# Fitting a nanobody to the IS66 accessory protein TnpB

How does a binder cover a greasy patch while satisfying the charges around it? This site on the IS66 family insertion sequence element accessory protein TnpB poses that problem. A helix and nearby loops place hydrophobic side chains among acidic and basic ones, and any polar group that the binder strips of water needs a new partner.

Target sequence: MGIEAVCGAAESKSGMYWVVGASVDFRCGAERLLMQVREVLGRNPLDGSAFVFRNRRSNRIKVLRVDAQGVWLATRRLHEGRFCWVSALEPMASLTRRQFRWLCAGVDWQRLSASLPLEMQV

Starting nanobody (VHH) sequence: QLQLVESGGGLVQAGGSLRLSCTASGSNVRMGWFRQGPGKEREFVAVISRKGGFKYYVDSVKGRFTISRDNAKNTLYLQMNSLKSEDTAVYYCAATREGSINGAKYWGKGTRVTVSS

Predicted complex (target, then binder):
């Protein structure tokens, strides 16, 4: 069972997968991260979207998602290496579902994505 | 319409400090700083919530830059310490009432910061 299954990805009917560019303090709990998304990142965290955050070392991620019953905050840590991350040029970027799976699996999803049709940001 | 006017740019030696200001003609906006270095794309630097309680920085400036605001004066600040040559850029103030600061509709004309070695 992957992080997608724990976070209820199958129920993200109209939501998107967001990667947050800069690292966050992983001592922040779900409520602090929700407020970060709403207040400074400018996204509605209640729209079914998932948000993935990294620590400074990029060896841990947290996935935040709200569903009808509550708030999920799931954590994954690599034994070695770093998660492949987006450029720091933007506060956050959207991912396709496939890119999200690759990111969470710890693979080089950007290199894999270079052979696929581009998806437009909204 | 919302107008934004930056000030405080200048020439400074590496390791030095500068404080940028941006005065807004209106209130109740999320505000942030972007910068564009020579030959580079404009990049996000920092954003602050409408009330100032939440802040978010690009990793390259964390611990060196502090964003703040004085809502009584409709003024946004960026305190830049321990400046490096790579911080050389034109710094832009941005504001939005809705959505991400990356898609902000209101921008200042910019203030130039040059960090010499």
């Amino acid at each position: 069972m992957g992080i997608e299954a724990v976070c209820g990805a199958a129920e993200s009917k109209s939501g998107m997968y967001w990667v947050v560019g800069a690292s966050v303090d992983f001592r922040c709990g779900a409520e602090r991260l929700l407020m970060q998304v709403r207040e400074v990142l400018g996204r509605n965290p209640l729209d079914g979207s998932a948000f993935v955050f990294r620590n400074r070392r990029s060896n841990r991620i947290k996935v935040l998602r709200v569903d009808a019953q509550g708030v999920w905050l799931a954590t994954r840590r690599l034994h070695e290496g770093r998660f492949c991350w987006v450029s720091a040029l933007e506060p956050m970027a959207s991912l396709t579902r496939r890119q999200f799976r690759w990111l969470c699996a710890g693979v080089d999803w950007q290199r894999l994505s270079a052979s696929l049709p581009l998806e437009m940001q909204v | 319409q919302l107008q934004l006017v930056e000030s405080g740019g200048g020439l400074v030696q590496a390791g030095g400090s500068l404080r940028l200001s941006c005065t807004a003609s209106g209130s109740n906006v999320r505000m942030g700083w972007f910068r564009q270095g020579p030959g580079k794309e404009r990049e996000f630097v920092a954003v602050i919530s409408r009330k100032g309680g939440f802040k978010y920085y690009v990793d390259s400036v964390k611990g060196r830059f502090t964003i703040s605001r004085d809502n009584a004066k409709n003024t946004l600040y960026l305190q830049m310490n321990s400046l490096k040559s790579e911080d050389t850029a034109v710094y832009y103030c941005a504001a939005t009432r809705e959505g991400s600061i990356n898609g902000a509709k209101y921008w200042g004309k910019g203030t130039r910061v040059t960090v010499s070695s």

All structures and outcomes here are model predictions, untested by experiment. Residues are numbered sequentially along each chain, not by an antibody scheme. Each design makes one replacement in the incumbent, the best design so far, and is compared with it. Only improvements are carried forward.

## 1. S49D

The binder's Ser49 rests against Glu39 on the target helix. Does S49D weaken binding?

Yes, predicted binding is far weaker, and the starting design remains the incumbent. The variant has no reliable placement on the target. Aspartate probably fits poorly because it adds both bulk and negative charge beside a glutamate.

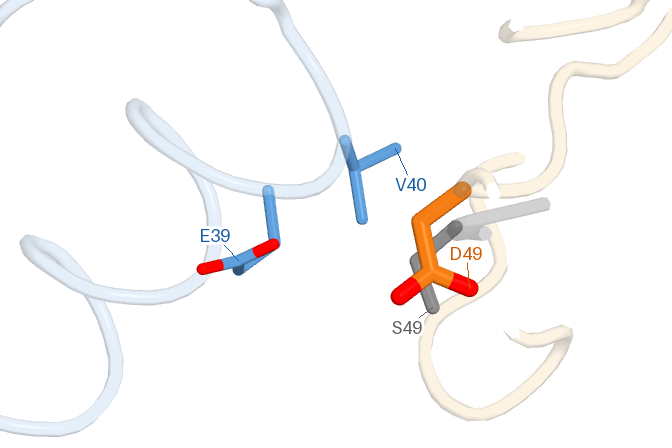
S49D near target Glu39 and Val40, with the old side chain in gray, the new one in orange and target residues in blue. In every panel, a dashed line is a polar contact in that particular model; a bond that most other predictions lack is treated as absent in the text.

## 2. F54L

The binder's Phe54 lies against target Arg32, Met35 and Glu39. Will F54L let the binder engage the target more strongly?

Yes, it is predicted to engage more strongly, and this design becomes the incumbent. Leu54 keeps Met35 and Glu39, gives up Arg32 and reaches target Val40. A branched aliphatic side chain may follow the helix surface better than a flat ring.

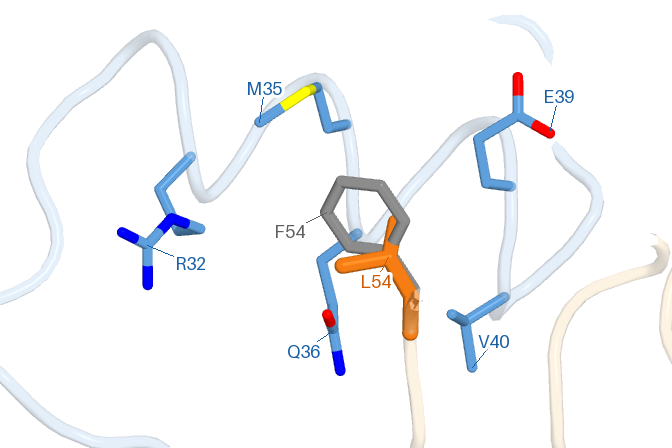
F54L with target Arg32, Met35, Gln36, Glu39 and Val40.

## 3. K55T

The binder's Lys55 hydrogen-bonds through its backbone to target Gln36. Relative to the incumbent, is the K55T variant a tighter or a looser binder?

Neither; predicted affinity is about the same, so Lys55 stays. Thr55 makes the same hydrogen bond, which likely explains the tolerance, since a backbone contact can survive a change of side chain.

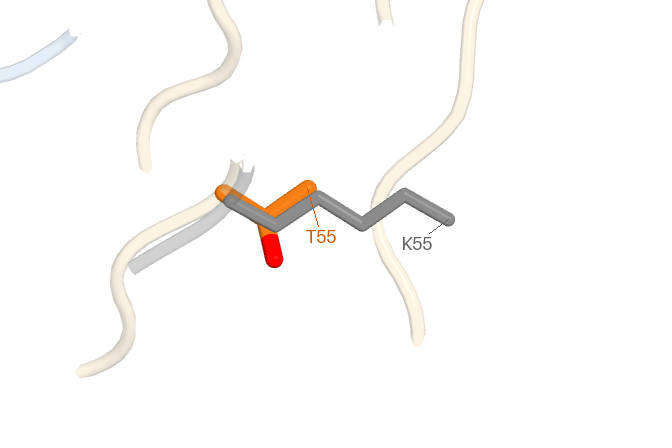
K55T, with no target residue near enough to be drawn.

## 4. K51S

The binder's Lys51 has no lasting contact with the target. Does K51S weaken binding?

No, predicted binding looks unaffected, and the incumbent stands. Ser51 also stays clear of the target, so the length and charge of lysine seem to matter little here.

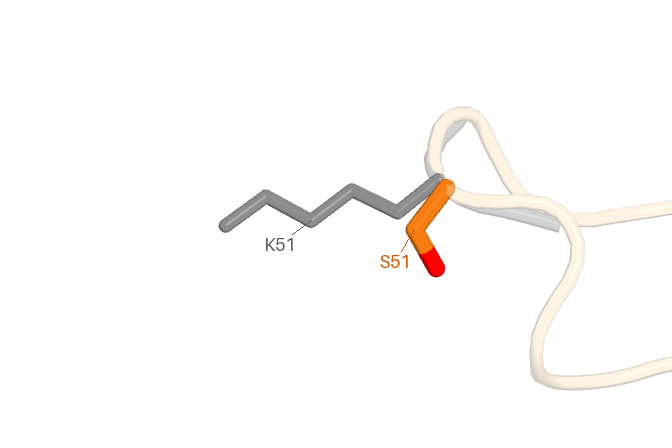
K51S, with no target residue within drawing range.

## 5. G99D

The binder's Gly99 just grazes target Gly42, in the loop after the helix. Will G99D let the binder engage the target more strongly?

No, modelled engagement is far weaker, and Gly99 stays. No dependable bound arrangement emerges. Glycine has no side chain and permits unusual backbone angles, and either property could matter where these loops meet.

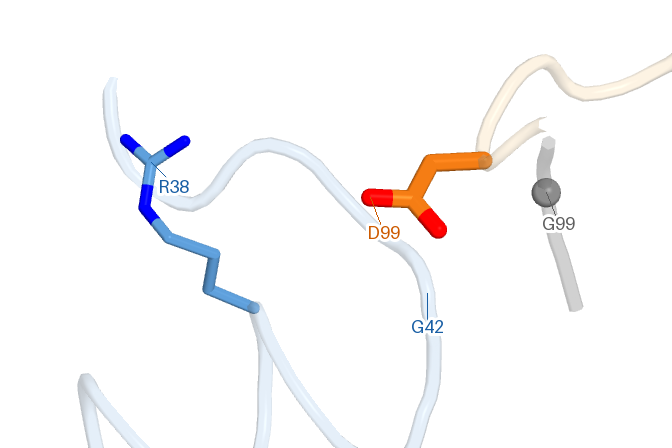
G99D laid onto the earlier design's pose, with target Arg38 and Gly42.

## 6. R30N

The binder's Arg30 hydrogen-bonds to the backbone of target Glu39 and leans on Val40. Is the R30N variant a tighter or a looser binder than the incumbent?

Far looser, by prediction, so it is set aside. Its position on the target is uncertain. Asparagine can donate hydrogen bonds, but it is probably too short to reach the backbone that arginine holds.

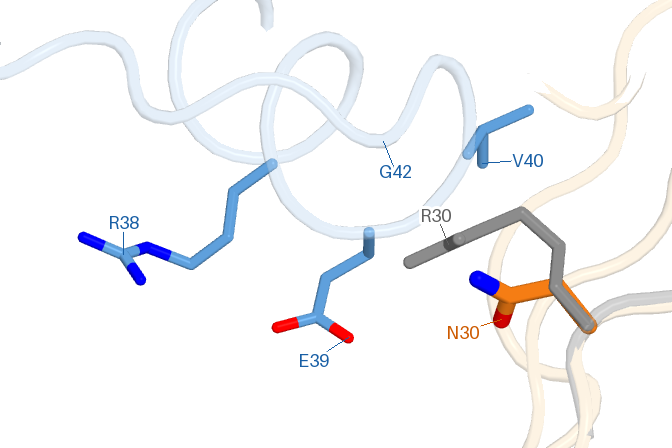
R30N laid onto the earlier design's pose, with target Arg38, Glu39, Val40 and Gly42.

## 7. N102L

In the incumbent, the binder's Asn102 sits against target Glu90 and Pro91, hydrogen-bonding to Glu90 and the backbone of Met92. Does N102L weaken binding?

Yes, it is predicted to, and Asn102 stays. Leu102 still touches Glu90 and Pro91 but loses the hydrogen bonds, and elsewhere the binder's Arg30 loses its contact with target Val40. Leucine is similar in size to asparagine, which suggests that the polar amide is what this loop favors.

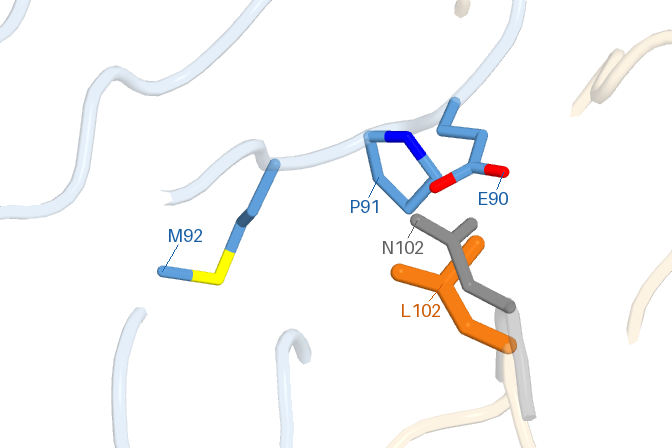
N102L with target Glu90, Pro91 and Met92.

## 8. N102Y

Tyrosine offers a ring and a hydroxyl where the binder's Asn102 meets target Glu90, Pro91 and Met92. Will N102Y let the binder engage the target more strongly?

No, far less strongly in the prediction, and the incumbent holds. The variant cannot be placed with confidence. The ring may crowd the loop while holding its hydroxyl too far out to stand in for the amide.

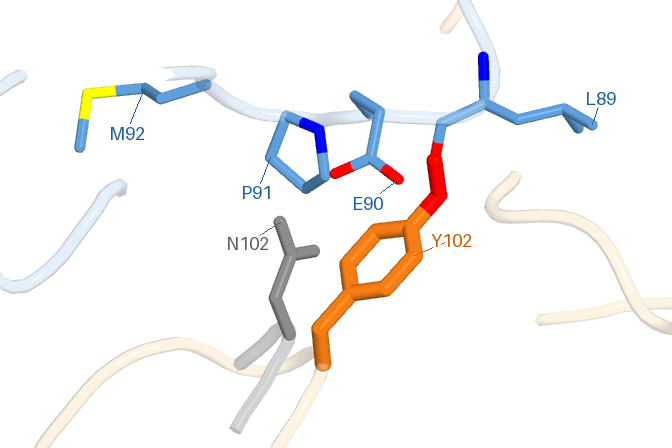
N102Y with target Leu89, Glu90, Pro91 and Met92.

## 9. G99N

Asparagine puts a neutral side chain where the binder's Gly99 brushes target Gly42. Relative to the incumbent, is the G99N variant a tighter or a looser binder?

It is computed to be far looser, with no clear binding mode, and Gly99 is retained. Because asparagine fares as aspartate does, charge alone is an unlikely cause. Lack of room or a need for glycine's flexibility would fit both.

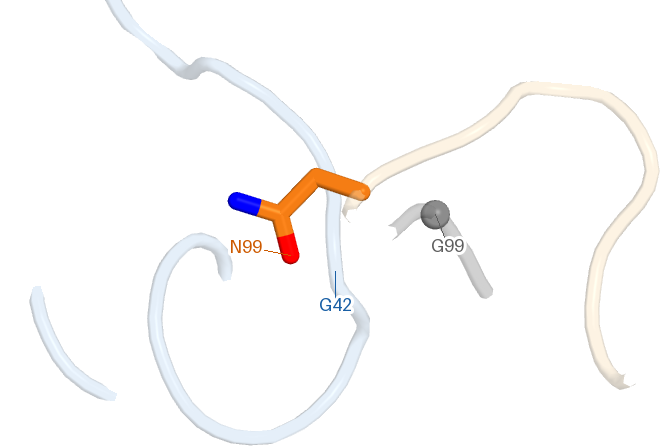
G99N laid onto the earlier design's pose, with target Gly42.

## 10. R30D

Aspartate reverses the charge of the binder's Arg30, which contacts target Val40 and the Glu39 backbone. Does R30D weaken binding?

Yes, predicted binding falls sharply, and the replacement is dropped. No trustworthy complex results. A carboxylate cannot donate a hydrogen bond to a backbone carbonyl, and it may also be repelled by Glu39.

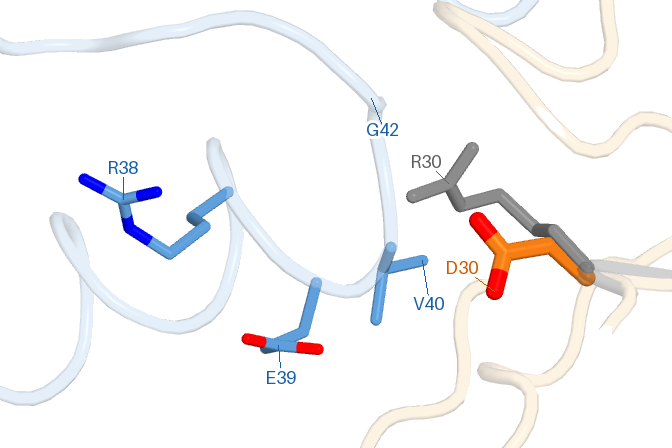
R30D laid onto the earlier design's pose, with target Arg38, Glu39, Val40 and Gly42.

## 11. R30G

Glycine removes the side chain with which the binder's Arg30 reaches target Glu39 and Val40. Will R30G let the binder engage the target more strongly?

No, it is expected to engage far less strongly, so Arg30 stays. The variant finds no settled position. Glycine brings neither bulk nor charge, which suggests that losing arginine's contacts is damaging in itself, although a floppier loop could contribute.

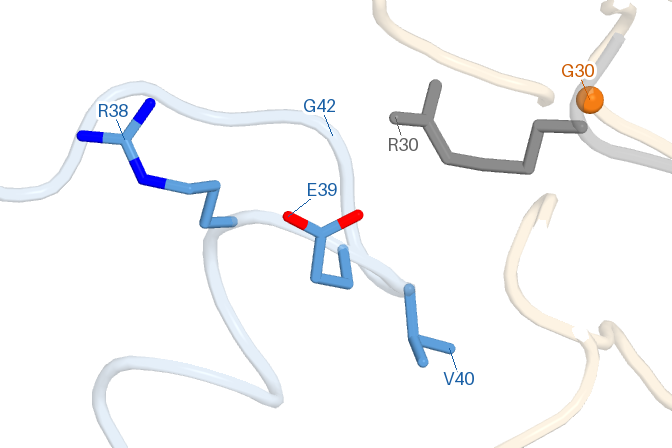
R30G laid onto the earlier design's pose, with target Arg38, Glu39, Val40 and Gly42.

## 12. R30K

Lysine keeps a long, positive side chain where the binder's Arg30 meets target Val40 and the Glu39 backbone. Is the R30K variant a tighter or a looser binder than the incumbent?

Far looser, as modelled, and the incumbent is unchanged. Even this conservative replacement leaves the bound arrangement in doubt. Positive charge appears insufficient, and the site probably depends on arginine's reach and its flat, hydrogen-donating guanidinium group.

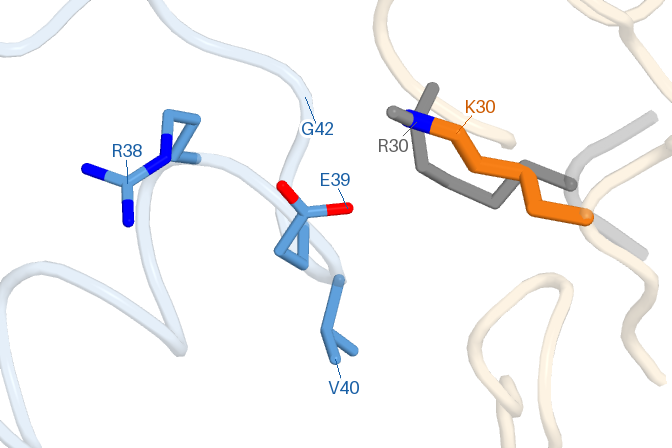
R30K with target Arg38, Glu39, Val40 and Gly42.

## 13. G103E

The binder's Gly103 makes no persistent contact with the target. Does G103E weaken binding?

No, it strengthens predicted binding, and G103E joins F54L in the incumbent. Glu103 forms a salt bridge with target Arg43. The gain likely comes from giving an idle position the length and charge to reach a basic neighbor.

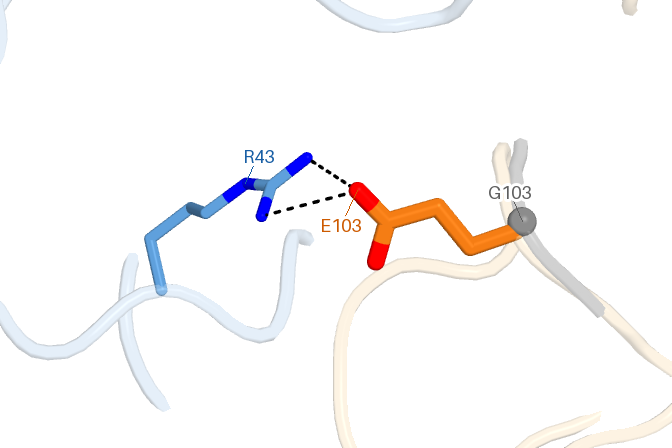
G103E with target Arg43.

## 14. E103Y

The binder's Glu103 now pairs with target Arg43. Will E103Y let the binder engage the target more strongly?

No, computed engagement is far weaker, and Glu103 stays. Tyrosine can stack against arginine in principle, but Tyr103 keeps no stable hold on the target. Loss of the salt bridge is the likely cause, perhaps compounded by the ring's bulk.

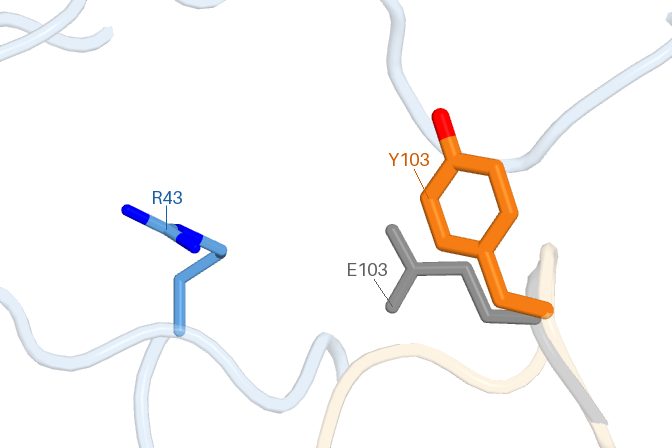
E103Y with target Arg43.

## 15. R30E

Glutamate places an acid longer than aspartate where the binder's Arg30 touches target Glu39 and Val40. Relative to the incumbent, is the R30E variant a tighter or a looser binder?

It is predicted to be far looser and is not kept. It has no convincing placement either. Acidic, neutral and basic replacements all fare badly here, which points to a need for arginine's particular geometry.

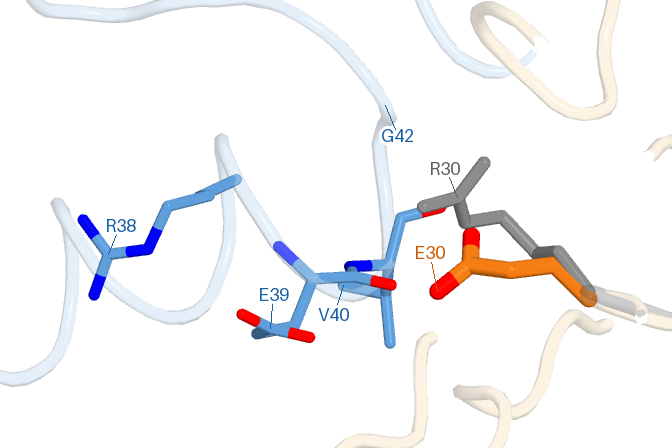
R30E laid onto the earlier design's pose, with target Arg38, Glu39, Val40 and Gly42.

## 16. S49W

Tryptophan brings a large, uncharged ring system to where the binder's Ser49 adjoins target Glu39. Does S49W weaken binding?

Yes, modelled binding is far weaker, and Ser49 remains. The complex is too uncertain to reveal new contacts. Aspartate and tryptophan differ in charge but are both larger than serine, so limited space is the simplest shared explanation.

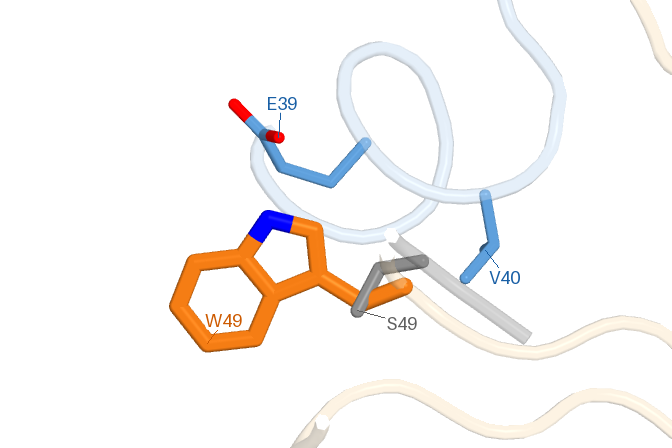
S49W laid onto the earlier design's pose, with target Glu39 and Val40.

## 17. S100P

The binder's Ser100 only skims target Leu41, Gly42 and Arg43. Will S100P let the binder engage the target more strongly?

Yes, stronger engagement is predicted, and S100P is carried forward. Pro100 settles against Arg43. Its ring probably offers a better packing surface, and it may also stiffen the binder's loop in a suitable shape.

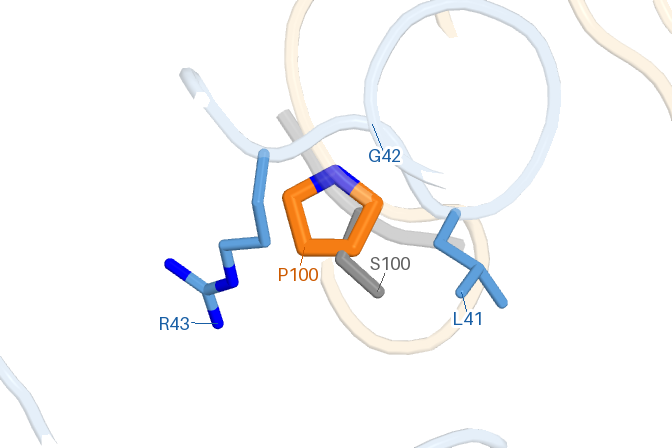
S100P with target Leu41, Gly42 and Arg43.

## What this target wants from a binder

The best design overall is F54L/S100P/G103E. Its predicted binding is far better than that of the starting design, though confidence in the modelled interface is only moderate.

Final sequence: QLQLVESGGGLVQAGGSLRLSCTASGSNVRMGWFRQGPGKEREFVAVISRKGGLKYYVDSVKGRFTISRDNAKNTLYLQMNSLKSEDTAVYYCAATREGPINEAKYWGKGTRVTVSS

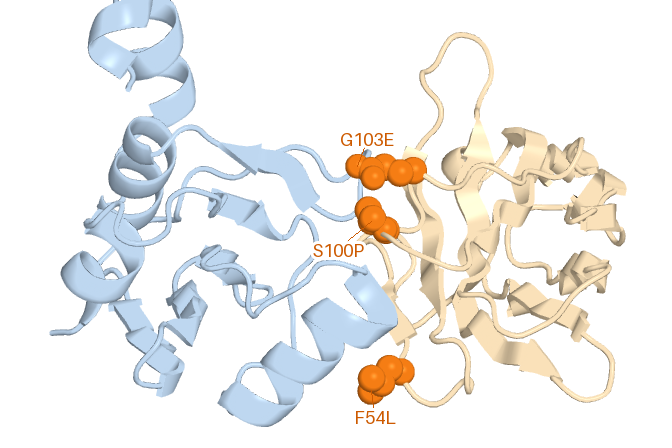
The whole final complex, with the target in pale blue, the binder in pale orange and the side chains of F54L/S100P/G103E as orange spheres.

Along the target helix, the predictions favor arginine at binder position 30, which in the final design hydrogen-bonds to the backbone of target Arg38 and Glu39 and lies against Val40. They also favor a small serine at binder position 49 and leucine over phenylalanine at 54.

Facing the target's loops, they favor glycine at binder position 99, with proline at 100 and glutamate at 103 to engage target Arg43. Binder position 102 does best with a compact, polar asparagine beside target Glu90 and Pro91.

Other contacts appear in both the starting and final models, but no replacement tests their importance. The binder's Tyr56 nestles among target Val20, Ala22, Val40, Leu41 and Pro91. Binder Glu43 touches target Leu89, with which binder Phe44 pairs backbone to backbone. Binder Asp59 and Lys62 hydrogen-bond to target Ser23, and Asp59 forms a salt bridge with target Arg54.

Binder positions 51 and 55 tolerate the replacements tried. Elsewhere on the binder, the predictions argue against replacing Arg30, even with lysine, enlarging Ser49 or Gly99, putting a hydrophobic or bulky side chain at 102, or trading the acid at 103 for an aromatic ring.